The target was a bacterial protein containing a DUF951 domain. Its site combined short strands, neighboring loops and a small part of a helix, with a mix of hydrophobic and charged side chains.

Target sequence: MKMKYKVNDIVTLKKGHPCGENKWEILRTGADIKLKCLGCDKIVWLTRLEFNKRIRKIQDKNGKFVSIVHYEPEDDE

Starting antibody Fv: VH: EVQLVQSGAEVKKPGSSVKVSCKASGGNFRRSAFSWVRQAPGQGLEWMGVIITVNGDANYAQKFQGRVTITADESTSTAYMELSSLRSEDTAVYYCARFGFQPPDDYSWGQGTLVTVSS VL: NFMLTQPHSVSESPGKTVTISCTRSSGNIRWSGLQWYQQRPGSAPTTVIYEHDKRLSGVPDRFSGSIDSSSNSASLTISGLKTEDEADYYCQSFEMFEWIVVFGGGTKLTVL

Antibody residues are marked HC for the heavy chain or LC for the light chain, and numbering runs sequentially along each chain shown. Each trial was compared with the parent, meaning the best design up to that point. All structures and effects came from prediction rather than measurement, so real binding may differ.

In trial 1, the prediction was that LC Phe97Leu, in CDR-L3, would make binding no different. Neither the starting design nor the variant could be placed on the target with confidence, so there were no contacts by which to judge the smaller hydrophobic side chain. The start remained the parent.

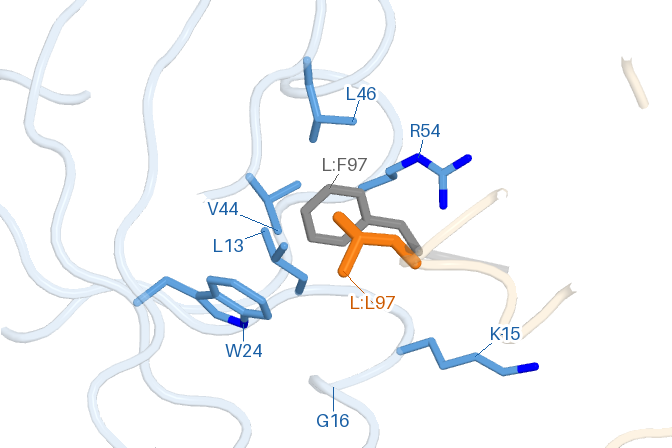
LC Phe97Leu, with the old side chain in gray, the new one in orange, and target residues including Trp24, Val44 and Leu46 in blue. In every panel, a dashed line is a polar contact in that particular model; the text goes by what most predictions agree on, which may be fewer bonds.

Trial 2 brought LC Trp31Lys, in CDR-L1, which tended to leave predicted binding alone. A broad aromatic ring gave way to a flexible, positively charged chain, but the antibody still had no reliable pose, and the tie said little about what this position preferred. The tryptophan stayed.

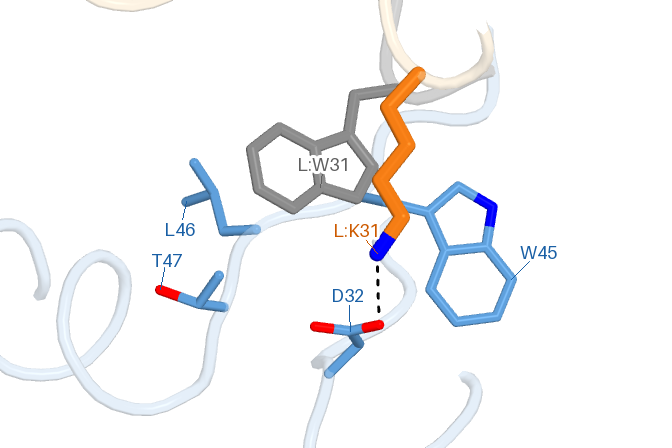
LC Trp31Lys with target Asp32, Trp45, Leu46 and Thr47.

As a result of LC Phe97Gln in trial 3, predicted affinity decreased. Since leucine had been tolerated here, the polar amide may have cost the loop useful hydrophobic character. With both poses uncertain, no contact could confirm that reading, and the change was dropped.

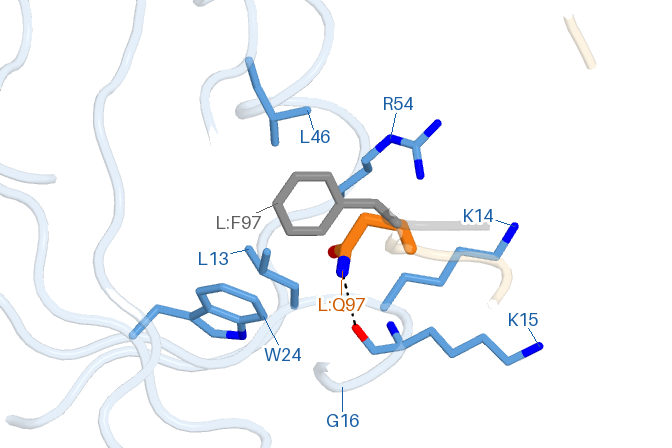
LC Phe97Gln with target residues including Leu13, Trp24, Leu46 and Arg54.

Trial 4 paired HC Ile52Val with LC Trp99Tyr, and the outcome was a predicted gain in binding. The antibody now took up a well-defined pose. HC Val52, in CDR-H2, rested against target Pro18, while LC Tyr99, in CDR-L3, met the same proline and formed a hydrogen bond to the backbone of target Gly16.

A proline ring offers a nonpolar surface to both aliphatic and aromatic side chains, and the slightly smaller pair may have fitted around it more easily. Neither change could be credited alone. Both went into the new parent.

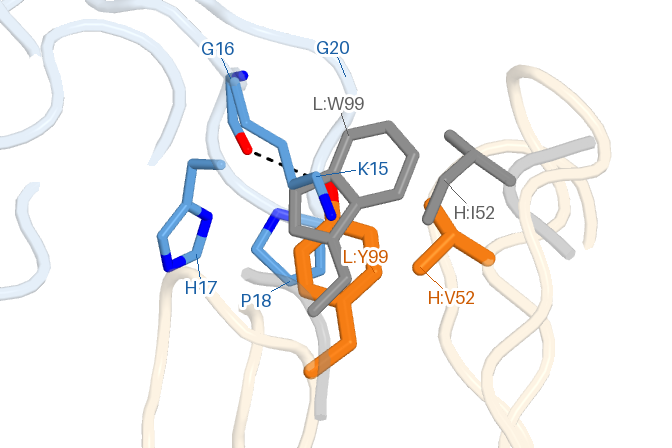
HC Ile52Val and LC Trp99Tyr with target residues including Gly16 and Pro18.

On the prediction for trial 5, HC Phe101Asp, in CDR-H3, would leave binding about the same. The phenylalanine had leaned on target Pro18. The aspartate instead lay against target Arg48 and Leu49, with a backbone hydrogen bond to Arg48. Because the antibody had adopted a different pose, the tie did not show that an acid suited the original location. The parent was kept.

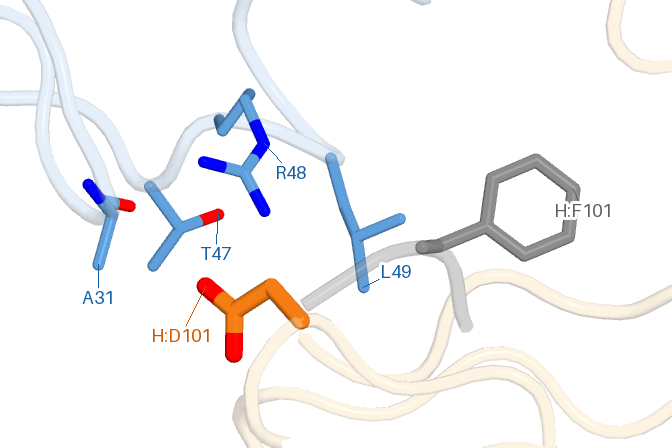
HC Phe101Asp with target Arg48 and Leu49, the old binder overlaid on the new pose.

Next came HC Gln102Arg in trial 6, which tended to worsen modelled binding. This CDR-H3 glutamine had only grazed target Cys19 and Lys42, yet with arginine the pose became uncertain. A longer, positively charged side chain near that lysine could have been unfavorable, though the slight original contacts did not settle the matter. Glutamine was retained.

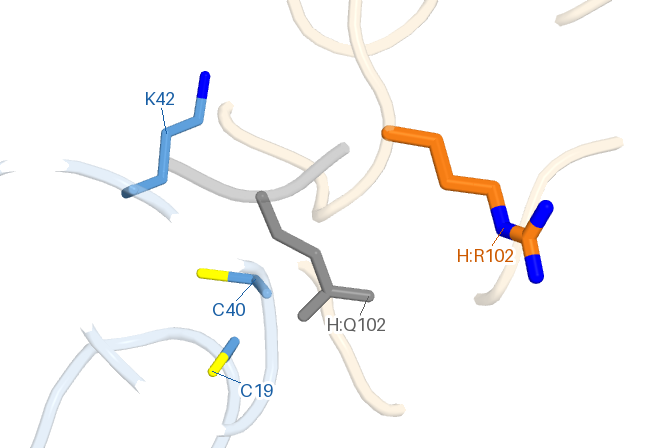
HC Gln102Arg overlaid on the parent's pose, with target Cys19, Cys40 and Lys42.

With LC Glu98Trp in trial 7, computed affinity held. The CDR-L3 glutamate had formed a salt bridge with target Arg54. Tryptophan gave that up, hydrogen-bonded to target His17, and packed against His17, Pro18, Trp24 and Val44.

Elsewhere, HC Asp57 gained a salt bridge to target Lys15 and HC Phe101 reached target His17, but LC Met96 lost its contacts with target His17, Pro18 and Val44. The large ring seemed mostly to have taken over surface that a neighbor already covered. The change was not carried forward.

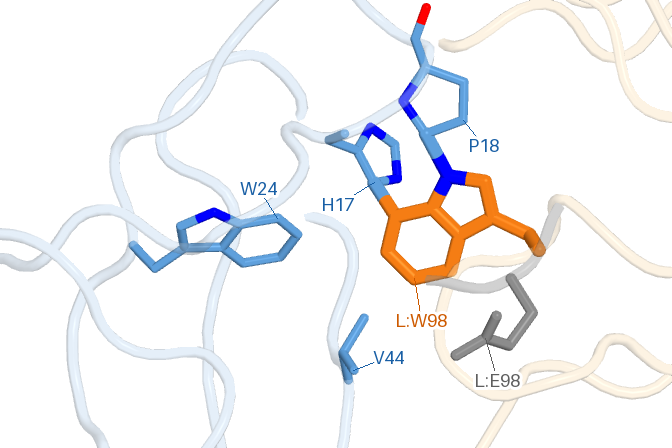
LC Glu98Trp with target His17, Pro18, Trp24 and Val44, the old binder overlaid on the new pose.

The outcome of LC Met96Ile in trial 8 was a gain in predicted binding. From its place in CDR-L3, isoleucine touched the same target residues as methionine had: His17, Pro18 and Val44. Being branched and less flexible, it may have seated the loop more firmly on that patch.

The new contacts appeared on the other chain. HC Arg31 formed a hydrogen bond to the backbone of target Gly39, and HC Phe101 extended its packing to target His17 and Cys19. This variant became the parent.

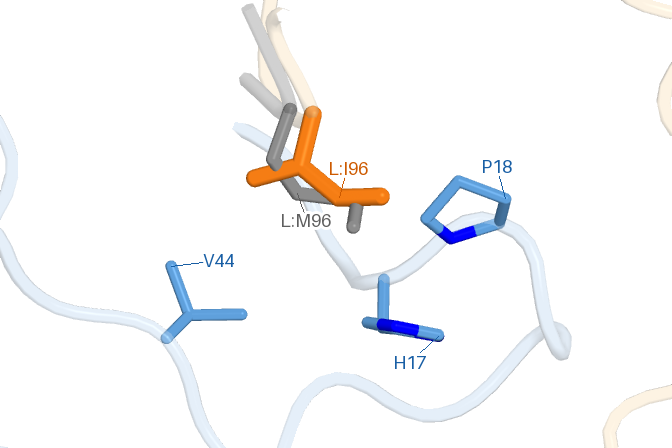
LC Met96Ile with target His17, Pro18 and Val44.

In trial 9, LC Phe97Met was expected to make binding weaker. The parent's phenylalanine sat among target Leu13, Trp24, Val44, Leu46 and Arg54, a largely hydrophobic cluster. Methionine kept most of those partners and added a backbone hydrogen bond to Arg54, but no longer reached Leu13. LC Glu51 also stopped packing against target Lys42. A thin, flexible chain probably filled the cluster less well than a flat ring, and phenylalanine stayed.

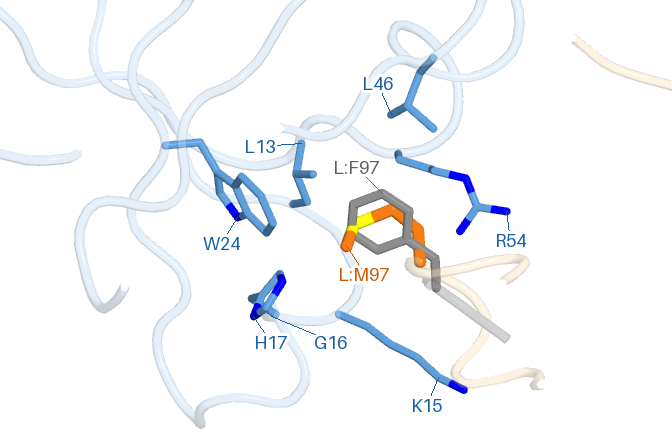
LC Phe97Met with target residues including Leu13, Trp24, Leu46 and Arg54.

Trial 10 combined HC Tyr107Phe and LC Glu51Arg, which together tended to worsen predicted binding. HC Tyr107, in CDR-H3, had brushed target Lys42, whereas phenylalanine made no consistent contact. LC Glu51, in CDR-L2, had packed against that lysine and formed a salt bridge with it, and arginine put a positive charge there instead.

HC Asp105 picked up a salt bridge to the lysine. Meanwhile, LC Arg30 moved away from the like charge of target Arg28 but lost its packing with target Trp45, and LC Trp31 lost its backbone hydrogen bond to the same tryptophan. Repulsion at the lysine was a plausible cause of the decline, although the changes were not tested separately. Neither was kept.

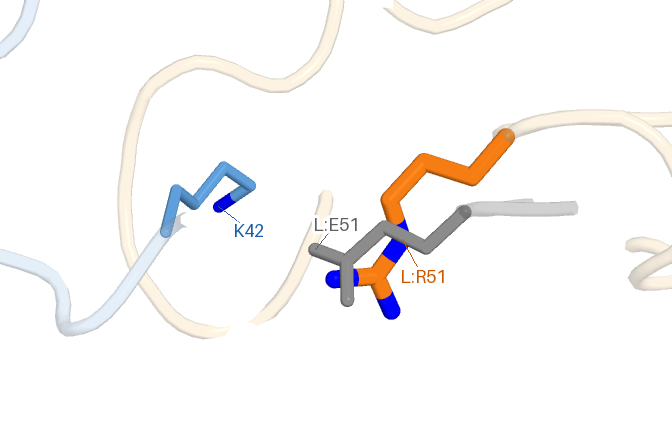
LC Glu51Arg with target Lys42.

As a result of HC Phe101Glu in trial 11, predicted affinity fell sharply. The ring had covered target His17, Pro18, Cys19 and Cys40, and the glutamate variant had no dependable pose. Burying a carboxylate against this mostly uncharged surface may have been costly. Aspartate had been tolerated earlier, but in another parent and with a shift in pose. The change was discarded.

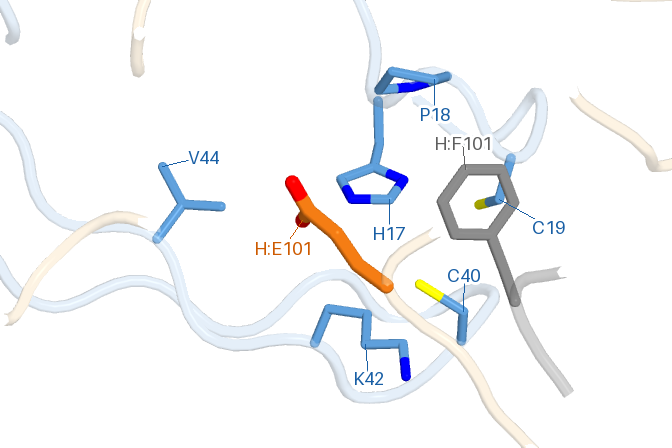
HC Phe101Glu overlaid on the parent's pose, with target residues including His17, Pro18, Cys19 and Cys40.

The outcome of LC Phe97Arg in trial 12 was a large loss of modelled binding. With the ring gone from target Leu13, Trp24, Val44, Leu46 and Arg54, the antibody could no longer be placed reliably. Arginine would have brought a charge into a greasy patch, beside another arginine, which likely explained why it fared worse than methionine. The parent stood.

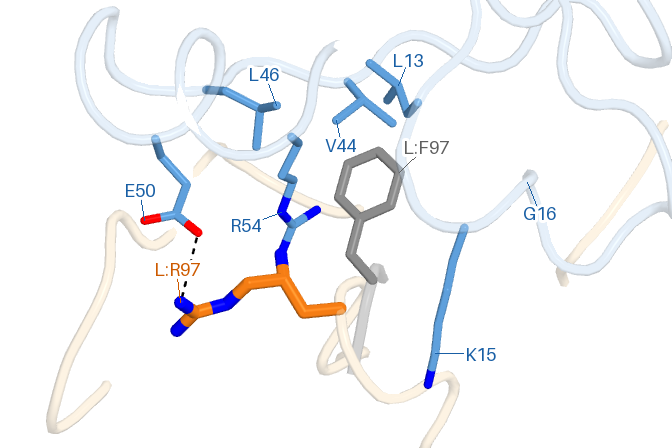
LC Phe97Arg with target residues including Leu13, Val44, Leu46 and Arg54.

On the prediction for trial 13, LC Tyr99Asn would make binding much weaker. In the parent, the tyrosine lay against target Lys15 and Pro18, and without it no convincing pose emerged. Asparagine can form hydrogen bonds, but it is short and has no ring to lay across a proline or the carbon chain of a lysine. Since tryptophan had been present in the poorly defined start, the particular fit may have mattered as well as aromatic character. Tyrosine was kept.

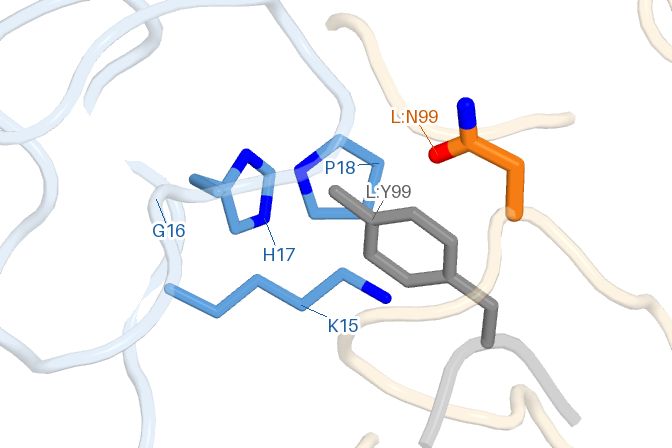
LC Tyr99Asn with target Lys15, Gly16, His17 and Pro18.

Trial 14 brought HC Phe101Gly, which greatly improved predicted binding. The ring's contacts with target His17, Pro18, Cys19 and Cys40 disappeared, and the glycine backbone hydrogen-bonded to target Lys42. Next door, HC Gln102 settled against target Cys19 and Gly39 and formed a hydrogen bond to the Cys19 backbone.

Glycine has no side chain and allows backbone angles that other residues resist, so it probably let CDR-H3 draw closer to the target in a way that phenylalanine and the two acids could not. The gain came despite the loss of the hydrogen bond from HC Arg31 to target Gly39 and the salt bridge from LC Glu51 to target Lys42. This variant became the parent.

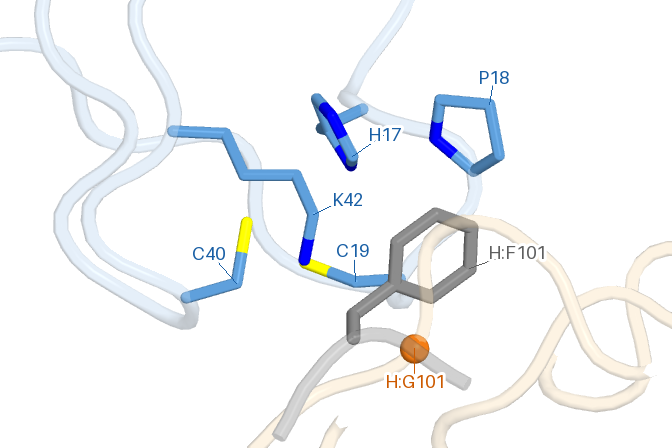
HC Phe101Gly with target His17, Pro18, Cys19, Cys40 and Lys42.

With HC Ser32Trp in trial 15, computed affinity decreased. The CDR-H1 serine had only skimmed target Pro18 and Cys19, and the much larger tryptophan did no more than graze Pro18. Around it, HC Arg31 gained a salt bridge to target Glu21, HC Ala33 met target Pro18, and HC Gln102 met target Cys40.

However, HC Gln102 lost both its hydrogen bond and its packing with target Cys19, and HC Pro103 came away from target Cys40. The added bulk appeared to have disturbed the close fit of CDR-H3. Serine stayed.

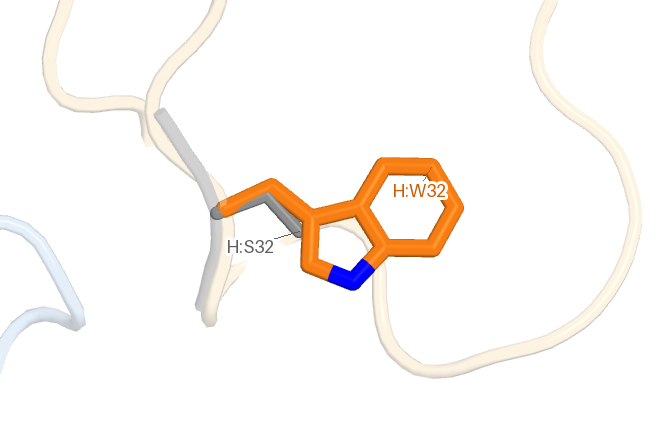
HC Ser32Trp, with no target residue near enough to be drawn.

Trial 16 repeated LC Phe97Arg in the current parent, and the outcome was again a large predicted loss of binding. Here the phenylalanine touched target Leu13, Lys15, Trp24, Val44, Leu46 and Arg54, with a backbone hydrogen bond to Lys15. Arginine left the pose unresolved, suggesting that the improved CDR-H3 could not make up for a charge in this hydrophobic patch. The change was rejected.

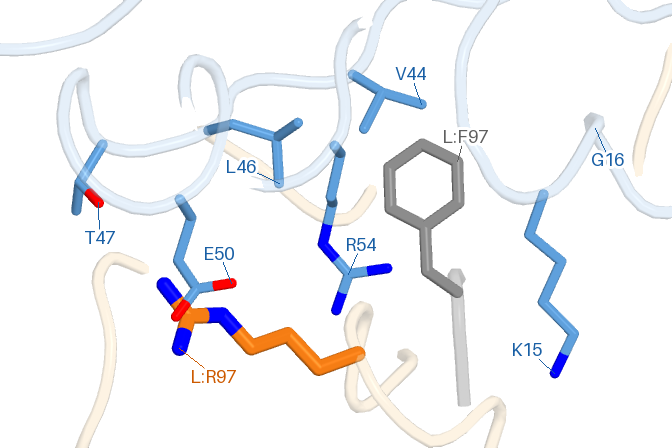
LC Phe97Arg overlaid on the parent's pose, with target residues including Lys15, Val44, Leu46 and Arg54.

The highest-ranked design in the series was the one from trial 14, carrying HC Ile52Val, HC Phe101Gly, LC Met96Ile and LC Trp99Tyr. It was predicted to bind far better than the start, and its interface was modelled with confidence.

Final sequence: VH: EVQLVQSGAEVKKPGSSVKVSCKASGGNFRRSAFSWVRQAPGQGLEWMGVIVTVNGDANYAQKFQGRVTITADESTSTAYMELSSLRSEDTAVYYCARFGGQPPDDYSWGQGTLVTVSS VL: NFMLTQPHSVSESPGKTVTISCTRSSGNIRWSGLQWYQQRPGSAPTTVIYEHDKRLSGVPDRFSGSIDSSSNSASLTISGLKTEDEADYYCQSFEIFEYIVVFGGGTKLTVL

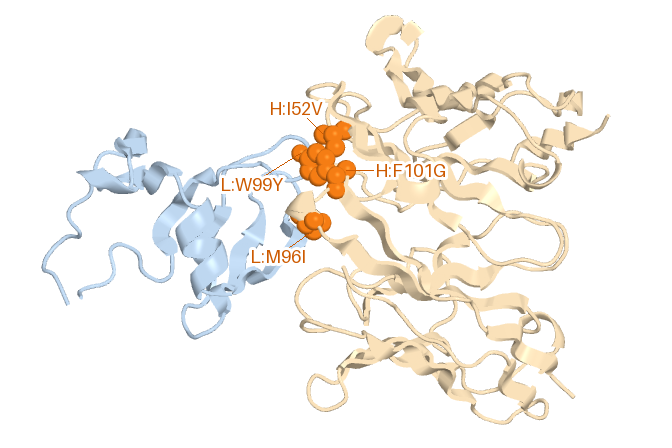
The whole final complex, with the target in pale blue, the binder in pale orange, and side chains that differ from the start as orange spheres.

Taken together, the predictions favored a hydrophobic center built on CDR-L3. LC Phe97 supplied an aromatic ring for the patch around target Leu13, Trp24, Val44 and Leu46. The branched LC Ile96 spanned target Pro18 and Val44, while the ring of LC Tyr99 and the compact HC Val52 also gathered around that proline. In CDR-H3, the predictions favored glycine at HC 101, which accompanied close hydrogen bonding: its own backbone to target Lys42, and HC Gly100 and Gln102 to the backbone of target Cys19.

Around this center, the favored design paired opposite charges, with HC Asp105 at target Lys42, LC Glu98 at target Arg54 and LC Arg30 at target Asp32, although the Arg54 salt bridge could be traded for packing at no clear predicted cost. LC Trp31 lay against target Trp45 and Thr47 and bonded to Trp45 backbone to backbone.

The predictions argued against polar or charged residues at LC 97, and even methionine there. They also disfavored a short amide at LC 99, glutamate at HC 101, bulk at HC 32 and, more tentatively, added positive charge near target Lys42. What they rewarded was snug nonpolar packing around target Pro18 and Val44, with enough room for CDR-H3 to lie close to target Cys19.